# Mutating a minibinder against a META domain protein

The target, a META domain-containing protein from Stappiaceae: MRKYVRLRWLMSACLVSALGAFSSAPADAQDAEVPLDLLGNWKAETIDGTPVAADVVTLLEFEEAGTVDGNGGCNQIFGPLRTEGRNIRIGPLSVTRKACPPDVLNQEKAFLKALNATRDFKKLPAEGALLLLDGQGTEVGRFVYAD

The starting binder, 68 residues long: DENIEEQEKKVAEILKKYGKDNRFKVERKDGLYHVYLYDENDEVIISAPAREPEAMLSYFEKLLSKLQ

Structure prediction before any mutation:
């Protein structure tokens, strides 16, 4: 008489049907759920294989709302994050334009270029690291959790 | 897309909210809406592109608030 809840663990009751044809993504595209392991505050260690200068702090936050908030070492950045599973797109990015030393601005430009090239990500849990990867699977940025 | 004038009015309202009277430009280019904010030397100090005008305004205001 009290057997209405039977199975708690997941049934692989698999797909009923792949309704296939989706509306074009650019119109009313739904925000995809941001992967939990991408969320948080990240500090860049390398950009395109080049270490971030010791006196420059480059920050990146991926937010649940599907946005990226950050600083390229000089300027604030903000913009959309689109996700589908582990495939990601960052931008177009809104930016401030403050004066800073040329080497800081050059590193920031490389950072923005790396974000624009990003297509995928990989977590390295043992290192507390996040890798951003381009469409060829090449690492374009390496980050650790920001304090 | 023909609503650039409407977006300009909204940008001006945002600027007033932050006590700013900077010159700005709104345009549509390559399928994106853009707002550019200028300083007194006509140098761009904010660039905010977006596919949708509401997003453009949101990103612009976000960055404007950080220039305090």
């Amino acid at each position: 008489m009290r057997k209405y809840v039977r199975l708690r663990w997941l049934m692989s009751a698999c797909l009923v049907s792949a309704l296939g044809a989706f509306s074009s993504a650019p119109a009313d595209a739904q925000d995809a759920e941001v992967p939990l392991d991408l969320l948080g505050n990240w500090k860049a260690e390398t950009i395109d294989g080049t270490p971030v200068a010791a006196d420059v702090v480059t920050l990146l936050e991926f937010e649940e709302a599907g946005t990226v908030d950050g600083n390229g070492g000089c300027n604030q950045i903000f913009g959309p994050l689109r996700t589908e599973g582990r495939n990601i797109r960052i931008g177009p990015l809104s930016v401030t334009r403050k004066a800073c030393p040329p080497d800081v601005l050059n590193q920031e430009k490389a950072f923005l270029k790396a974000l624009n090239a990003t297509r995928d990500f990989k977590k390295l849990p043992a290192e507390g690291a996040l890798l951003l990867l381009d469409g060829q699977g090449t690492e374009v940025g390496r980050f650790v959790y920001a304090d | 897309d023909e609503n650039i004038e409407e977006q300009e009015k909204k940008v001006a309202e945002i600027l007033k909210k932050y006590g700013k009277d900077n010159r700005f430009k709104v345009e549509r280019k390559d399928g994106l809406y853009h707002v550019y904010l200028y300083d007194e030397n006509d140098e761009v100090i904010i660039s905010a592109p977006a596919r949708e005008p509401e997003a453009m305004l949101s990103y612009f205001e976000k960055l404007l608030s950080k220039l305090q």

The site lay on the target's strands, at Asp69, Gln76 to Pro80 and Ser94 to Thr96, and on its loop residues Pro92, Leu93 and Arg97. The binder paired its third strand with the target's backbone and rested its second helix alongside. Every structure and binding outcome here was predicted by computer, and none was measured. Each mutant was built from, and compared with, the best design so far, called the parent sequence.

## Where strand and helix met the target

The first mutant combined Ile46Thr, Ala48Val and Leu63His. On the binder's strand, Ile46 had grazed the target's Val95 and Thr96, and Ala48 its Ser94. On the helix, Leu63 had packed against the target's Gln76, Phe78 and Ser94 to Thr96. Following these mutations, the target was predicted to be bound far worse than by the parent sequence. No reliable pose emerged. A polar ring may have suited the leucine's snug site poorly, but the mutations could not be judged separately.

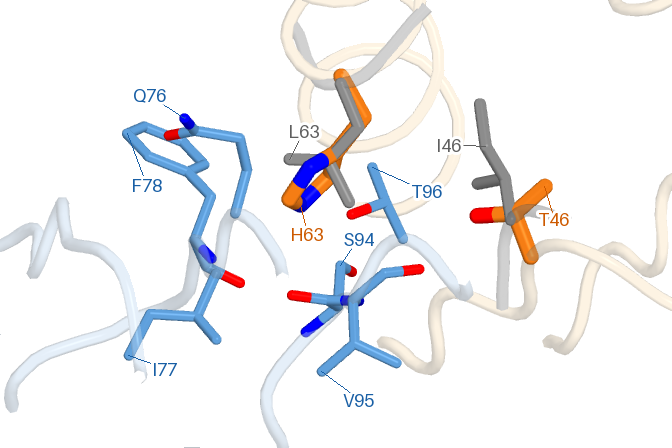
Leu63His and Ile46Thr near the target's Gln76, Phe78 and Ser94 to Thr96, with old side chains gray, new ones orange and target residues blue. Dashes in these pictures mark polar contacts in a single prediction; the text counts only contacts that most of the models share.

Next came Ala48Asp, Pro49Gly and Lys66Tyr. Beside the lightly touching Ala48, Pro49 had rested on the target's Pro92, Leu93 and Ser94, while Lys66 had formed a salt bridge to its Asp69 and a hydrogen bond to its Gln76. For this mutant, the modelled association was strongly disfavored, with no dependable placement. A new charge, a floppier strand or the loss of lysine could each have contributed.

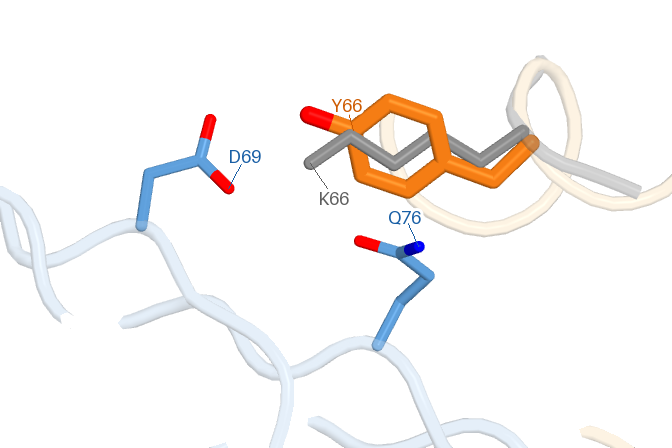
Lys66Tyr beside the target's Asp69 and Gln76.

Ile45Tyr changed a residue that had hydrogen-bonded, backbone to backbone, with the target's Arg97. With it, the binder was expected to bind much as before. The bond persisted, and the binder's Leu63 picked up the target's Ile77. Position 45 seemed to work through its main chain, which tyrosine supplied equally well.

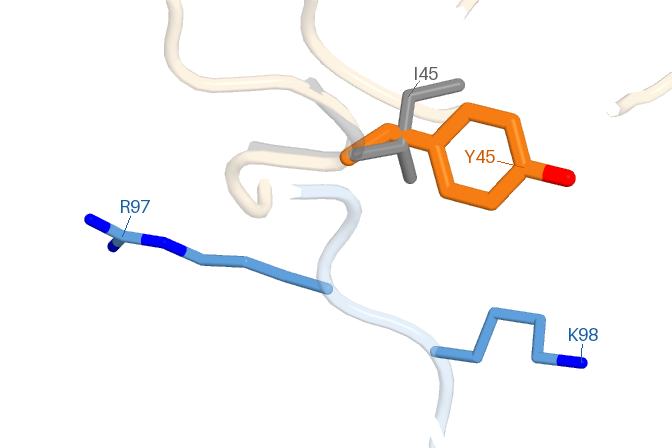
Ile45Tyr with the target's Arg97 and Lys98.

Pro49Val replaced the proline lying against the target's Pro92, Leu93 and Ser94. In the computational screen, it was predicted to strengthen binding, and this mutant became the parent sequence. Valine kept the packing on Pro92 and made a backbone hydrogen bond to Ser94. Unlike proline, valine has a backbone NH and favors strands, which probably improved the pairing. The gain came even though the binder's Leu32 eased off Pro92 and its Lys66 lost the salt bridge and hydrogen bond.

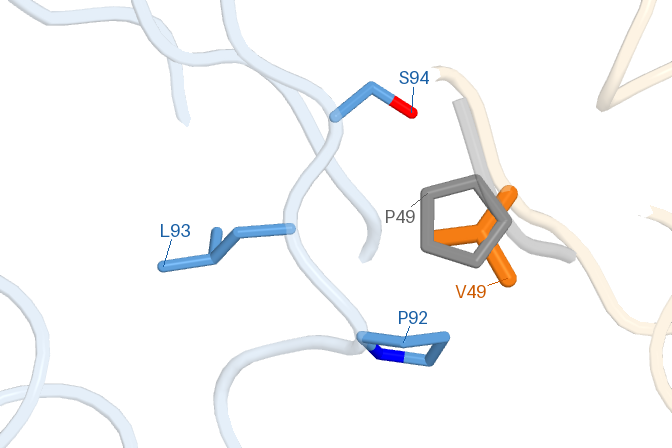
Pro49Val alongside the target's Pro92, Leu93 and Ser94.

## An outer loop and the helix face

Asp21Thr altered a binder loop residue with no steady target contact. With it present, the binder's predicted hold stayed about the same, and it was not kept. Threonine made no steady contact either. The binder's Lys66 regained its salt bridge to the target's Asp69, without evident benefit.

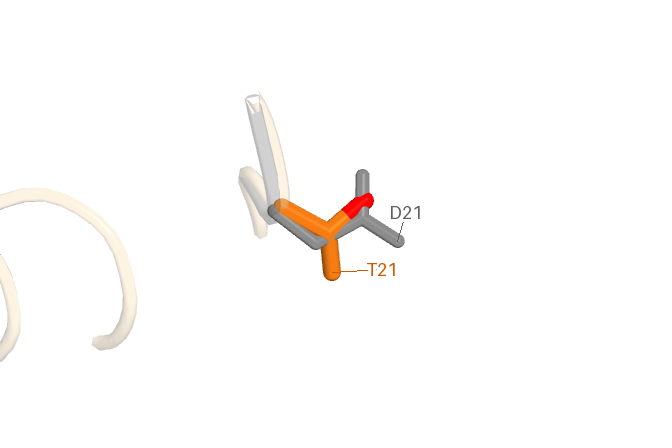
Asp21Thr, with no target residue near enough to draw.

Lys62Met changed a helix residue that had paired with the target's Asp69 and leaned on its Phe78. Following this mutation, the target was predicted to be bound less well. Methionine still packed on Phe78 but could not form the salt bridge, and a renewed bridge from the binder's Lys66 did not compensate. Position 62 apparently needed a polar partner for Asp69.

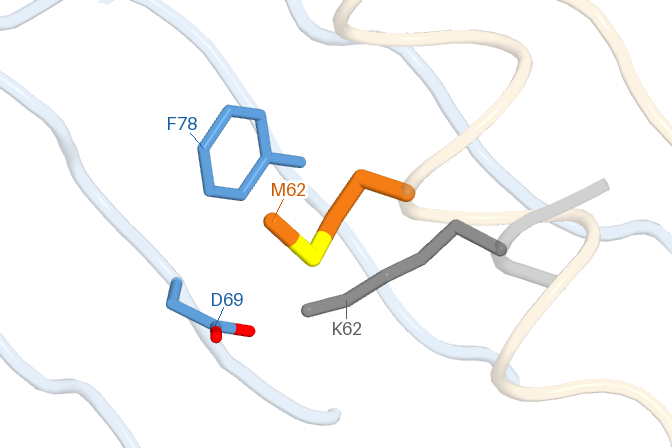
Lys62Met with the target's Asp69 and Phe78.

Leu32Gln, Tyr59Val and Leu63Gln were tried together. Leu32 had only brushed the target's Pro92, Tyr59 had covered its Phe78, Gly79 and Pro80, and Leu63 had sat against its Gln76 and Ser94 to Thr96. The computed association was heavily disfavored relative to the parent sequence, and no trustworthy complex formed. Shrinking the aromatic and making both leucines polar plausibly removed too much nonpolar surface.

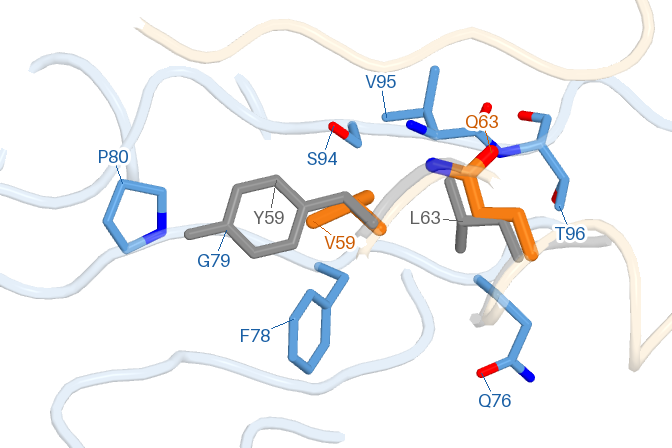
Leu63Gln and Tyr59Val over the target's Gln76, Phe78 to Pro80 and Ser94 to Thr96.

## Along the binder's sheet

Ala48Phe enlarged a residue that had just reached the target's Ser94. With it, the binder was expected to bind far less avidly, and it found no convincing pose. Strand side chains alternate sides, so this one may have pointed into a tight space between the binder's sheet and helix, with no room for a ring.

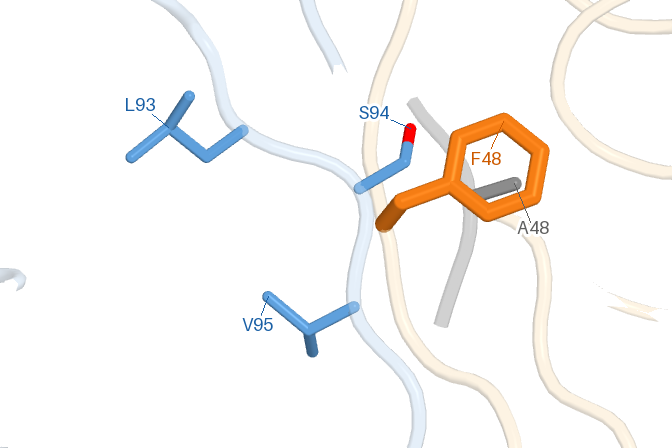
Ala48Phe near the target's Leu93, Ser94 and Val95.

Leu32Ile swapped isomers on the binder's second strand, where leucine had skimmed the target's Pro92. It was predicted to weaken binding sharply. Isoleucine had no steady target contact, but losing so faint a touch hardly explained the size of the effect.

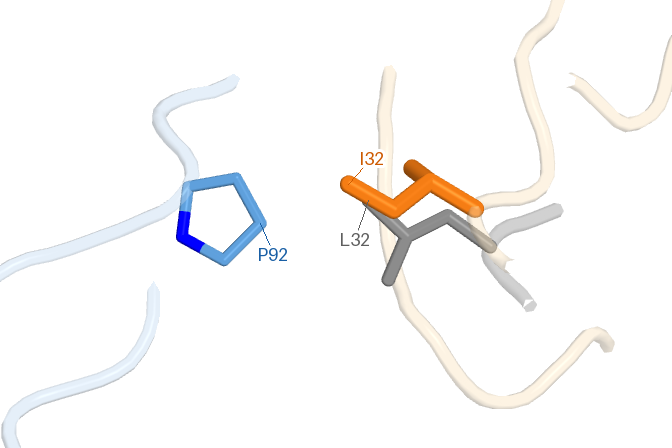
Leu32Ile and the target's Pro92.

Another mutant joined Ile45Glu, Ala48Asn and Tyr59Ser. Ile45 had made the backbone bond to the target's Arg97, Ala48 had grazed its Ser94, and Tyr59 had spanned its Phe78 to Pro80. With all three present, the modelled hold loosened greatly and the pose became uncertain. Serine could not have covered the tyrosine's patch, and asparagine may have crowded position 48, though neither was tested alone.

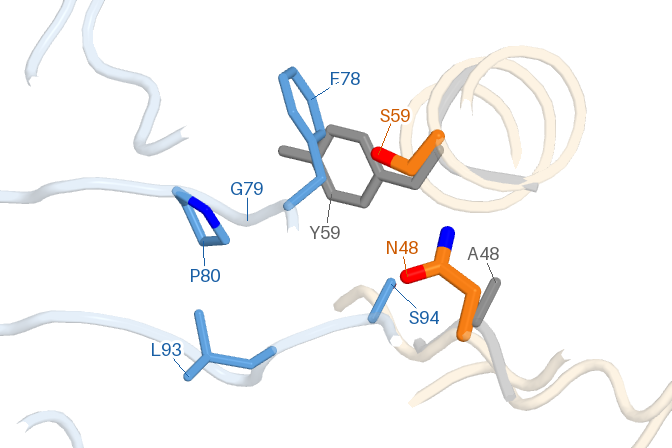
Tyr59Ser and Ala48Asn with the target's Phe78 to Pro80, Leu93 and Ser94.

Ile46Thr was then tried by itself, where isoleucine had lightly touched the target's Val95 and Thr96. Following this mutation, the target was predicted to be bound far worse, with no reliable pose. Threonine keeps the branched shape but is smaller and more polar, so isoleucine's hydrophobic bulk probably supported the strand in a way its slight target contacts did not reveal.

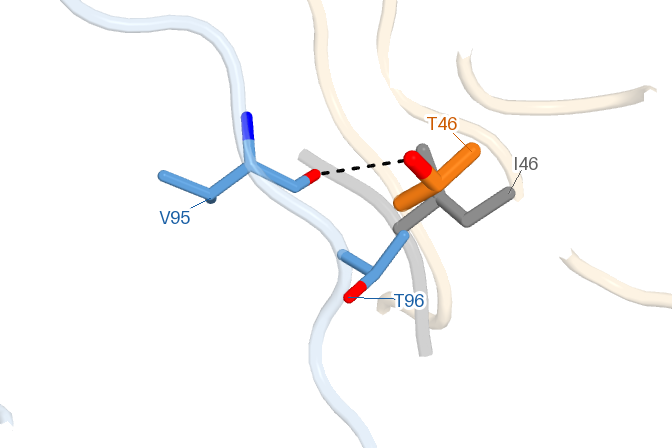
Ile46Thr beside the target's Val95 and Thr96.

## The helix over the target's strands

Leu63Gln also got a mutant of its own, replacing the leucine nestled against the target's Gln76, Ser94, Val95 and Thr96. Its predicted association was strongly disfavored, and the binder could not be placed with confidence. Burying an amide without hydrogen-bond partners is costly, which may explain why this one mutation was enough.

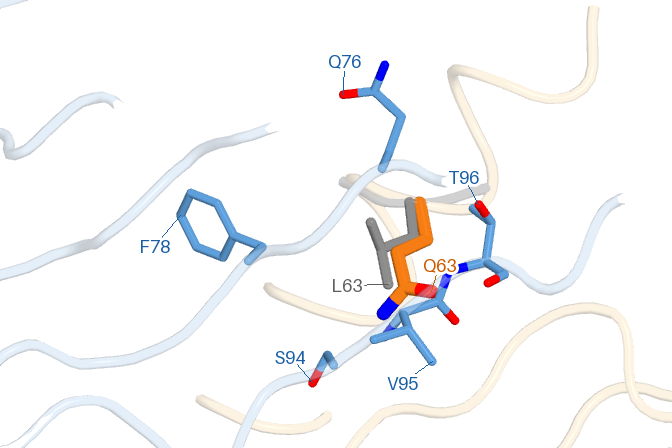
Leu63Gln among the target's Gln76, Phe78 and Ser94 to Thr96.

Tyr59Leu, Leu63Lys and Lys66Glu rewrote the helix face, where Tyr59 had lain on the target's Phe78 to Pro80, Leu63 on its Gln76 and Ser94 to Thr96, and Lys66 on its Gln76. This binder was expected to bind far less avidly, and no credible pose appeared. A buried charge at 63 was one likely problem, and glutamate near the target's acidic Asp69 was another.

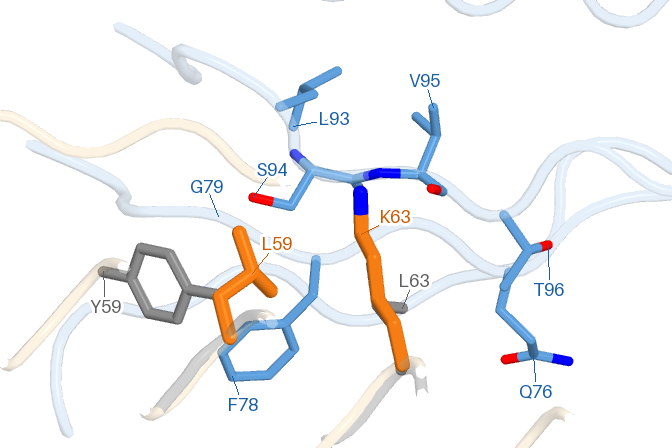
Leu63Lys and Tyr59Leu facing the target's Gln76, Phe78, Gly79 and Leu93 to Thr96.

Lys62Arg changed the lysine that had bridged to the target's Asp69 and packed on its Phe78. In the screen, it was predicted to leave binding essentially unchanged, so the parent sequence stood. Arginine kept both interactions and added a salt bridge to the target's Glu63. That bridge may have been too exposed to water to count for much.

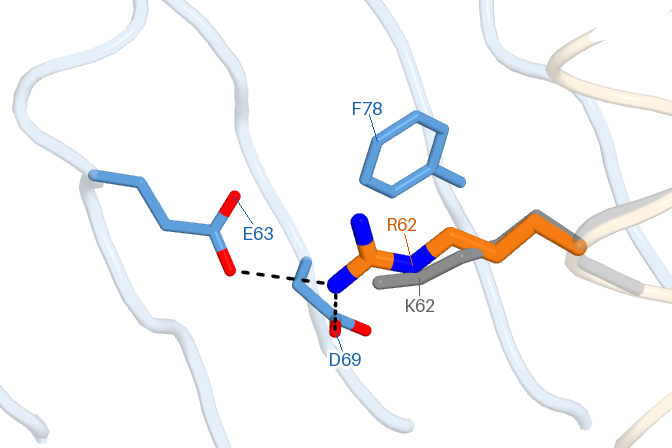
Lys62Arg with the target's Glu63, Asp69 and Phe78.

## The pairing strand and its flanks

Val35Ala, Ser47Thr and Arg51Tyr came as a set. Only Ser47 had steadily contacted the target, through a backbone hydrogen bond with its Val95. With these present, the computed hold was about as firm as before, and the set was not carried forward. Thr47 preserved the bond, Tyr51 reached the target's Pro92, and Ala35 made no steady contact. Either each mattered little or their effects cancelled.

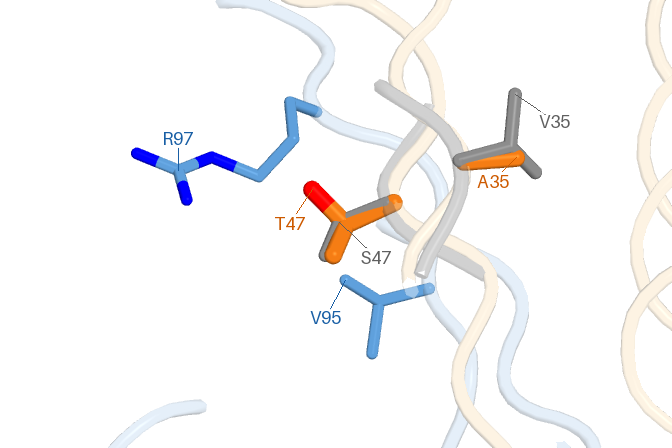
Ser47Thr and Val35Ala, with the target's Val95 and Arg97.

Ile45Pro revisited the residue whose backbone had bonded to the target's Arg97. Following this mutation, the target was predicted to be bound worse than by the parent sequence. A backbone bond survived, presumably through proline's carbonyl, but the pose shifted. The ring likely constrained the strand in a way isoleucine and tyrosine had not.

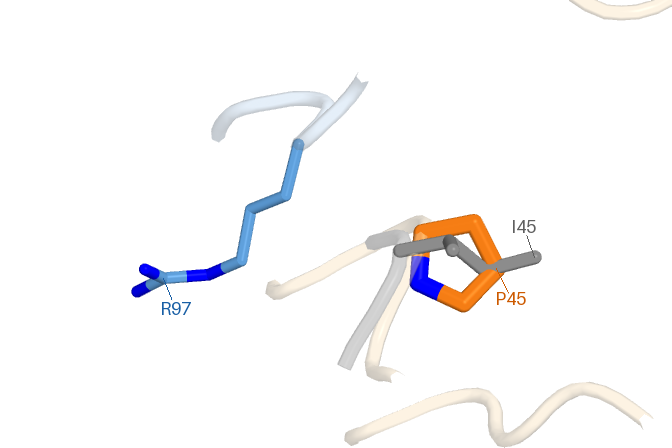
Ile45Pro next to the target's Arg97.

Val44Glu altered the binder loop residue that had packed on the target's Arg97. Its modelled association was on par with the parent sequence, and it was set aside. Glutamate kept the packing and added a salt bridge to Arg97, perhaps gaining only as much as it paid to shed water.

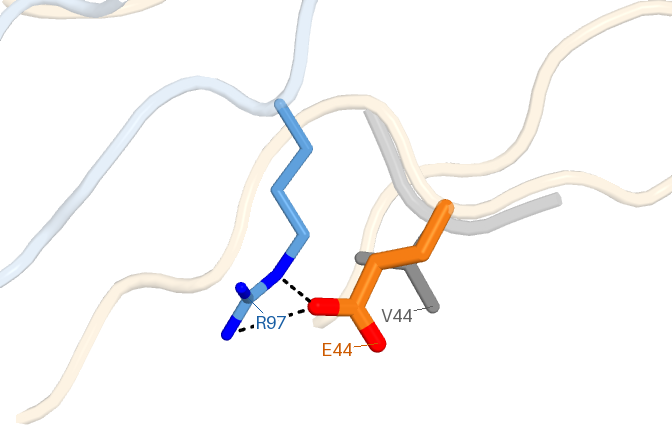
Val44Glu and the target's Arg97.

## Around the target's Phe78

Asp21Thr returned, accompanied by Ser58Phe and Lys62His. Neither Asp21 nor Ser58 had steadily touched the target, while Lys62 had engaged its Asp69 and Phe78. With these mutations, the binder was expected to bind more avidly, and all three entered the parent sequence. Phe58 packed on Phe78, and His62 did too while hydrogen-bonding to Asp69. Thr21 still had no steady contact, and the binder's Leu67 let go of the target's Thr96. Since Asp21Thr alone had been neutral, the new rings were the likelier cause, though their shares could not be separated.

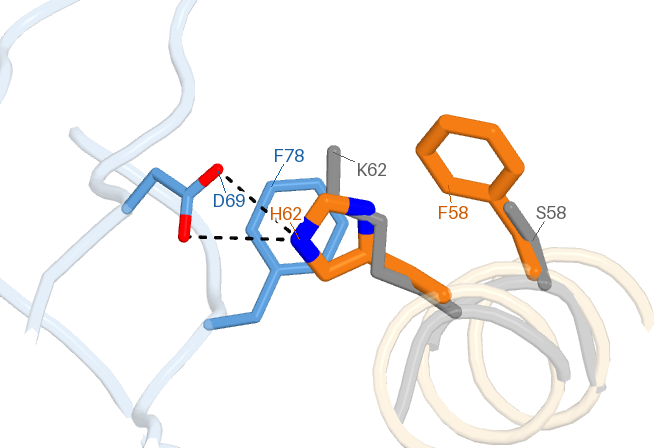
Lys62His and Ser58Phe with the target's Asp69 and Phe78.

Tyr59Trp, His62Val and Leu63Ile were then combined. Tyr59 had covered the target's Phe78 to Pro80, His62 had met its Asp69 and Phe78, and Leu63 had touched its Gln76, Phe78 and Ser94 to Thr96. The set was predicted to weaken binding substantially. Trp59 additionally reached the target's Thr67, but Val62 lost the Asp69 bond and Ile63 lost Gln76 and Thr96. The binder's Phe58 left Phe78, while its Lys66 moved there from Gln76 and its Val49 picked up the target's Leu93. The helix seemed to fit less well, with no single mutation clearly responsible.

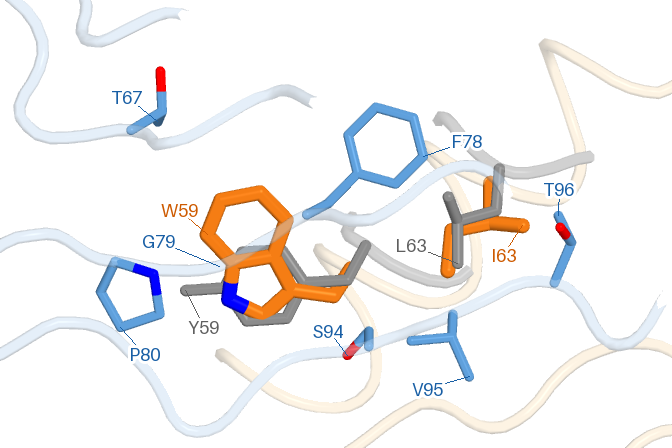
Tyr59Trp and Leu63Ile against the target's Thr67, Phe78 to Pro80 and Ser94 to Thr96.

## What the target favored

The best design carried Asp21Thr, Pro49Val, Ser58Phe and Lys62His. It had a confidently modelled interface and was predicted to bind far better than the starting binder.

Its sequence: DENIEEQEKKVAEILKKYGKTNRFKVERKDGLYHVYLYDENDEVIISAVAREPEAMLFYFEHLLSKLQ

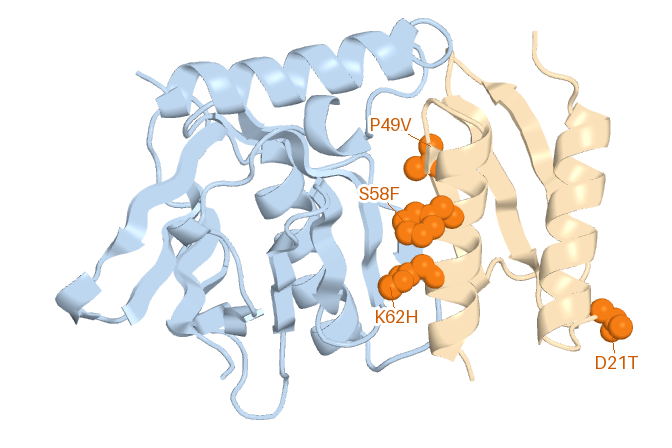
The final complex, with the target pale blue, the binder pale orange and side chains that differ from the start as orange spheres.

The predictions favored a binder strand paired from positions 45, 47 and 49 to the target's Arg97, Val95 and Ser94. Valine suited 49, and tyrosine was tolerated at 45, but proline was disfavored at both. Small alanine at 48, hydrophobic isoleucine at 46 and leucine at 32 were worth preserving despite barely reaching the target.

On the helix, the predictions favored leucine at 63 and rings around the target's Phe78: Phe58, Tyr59 and His62, although Tyr59 was never varied alone. Position 62 did best with a side chain that could both pack on Phe78 and bond to the target's Asp69. Extra salt bridges at the margins brought no predicted gain. The things to avoid were polar side chains at binder positions 46 and 63, bulk at 48 and a purely nonpolar residue at 62.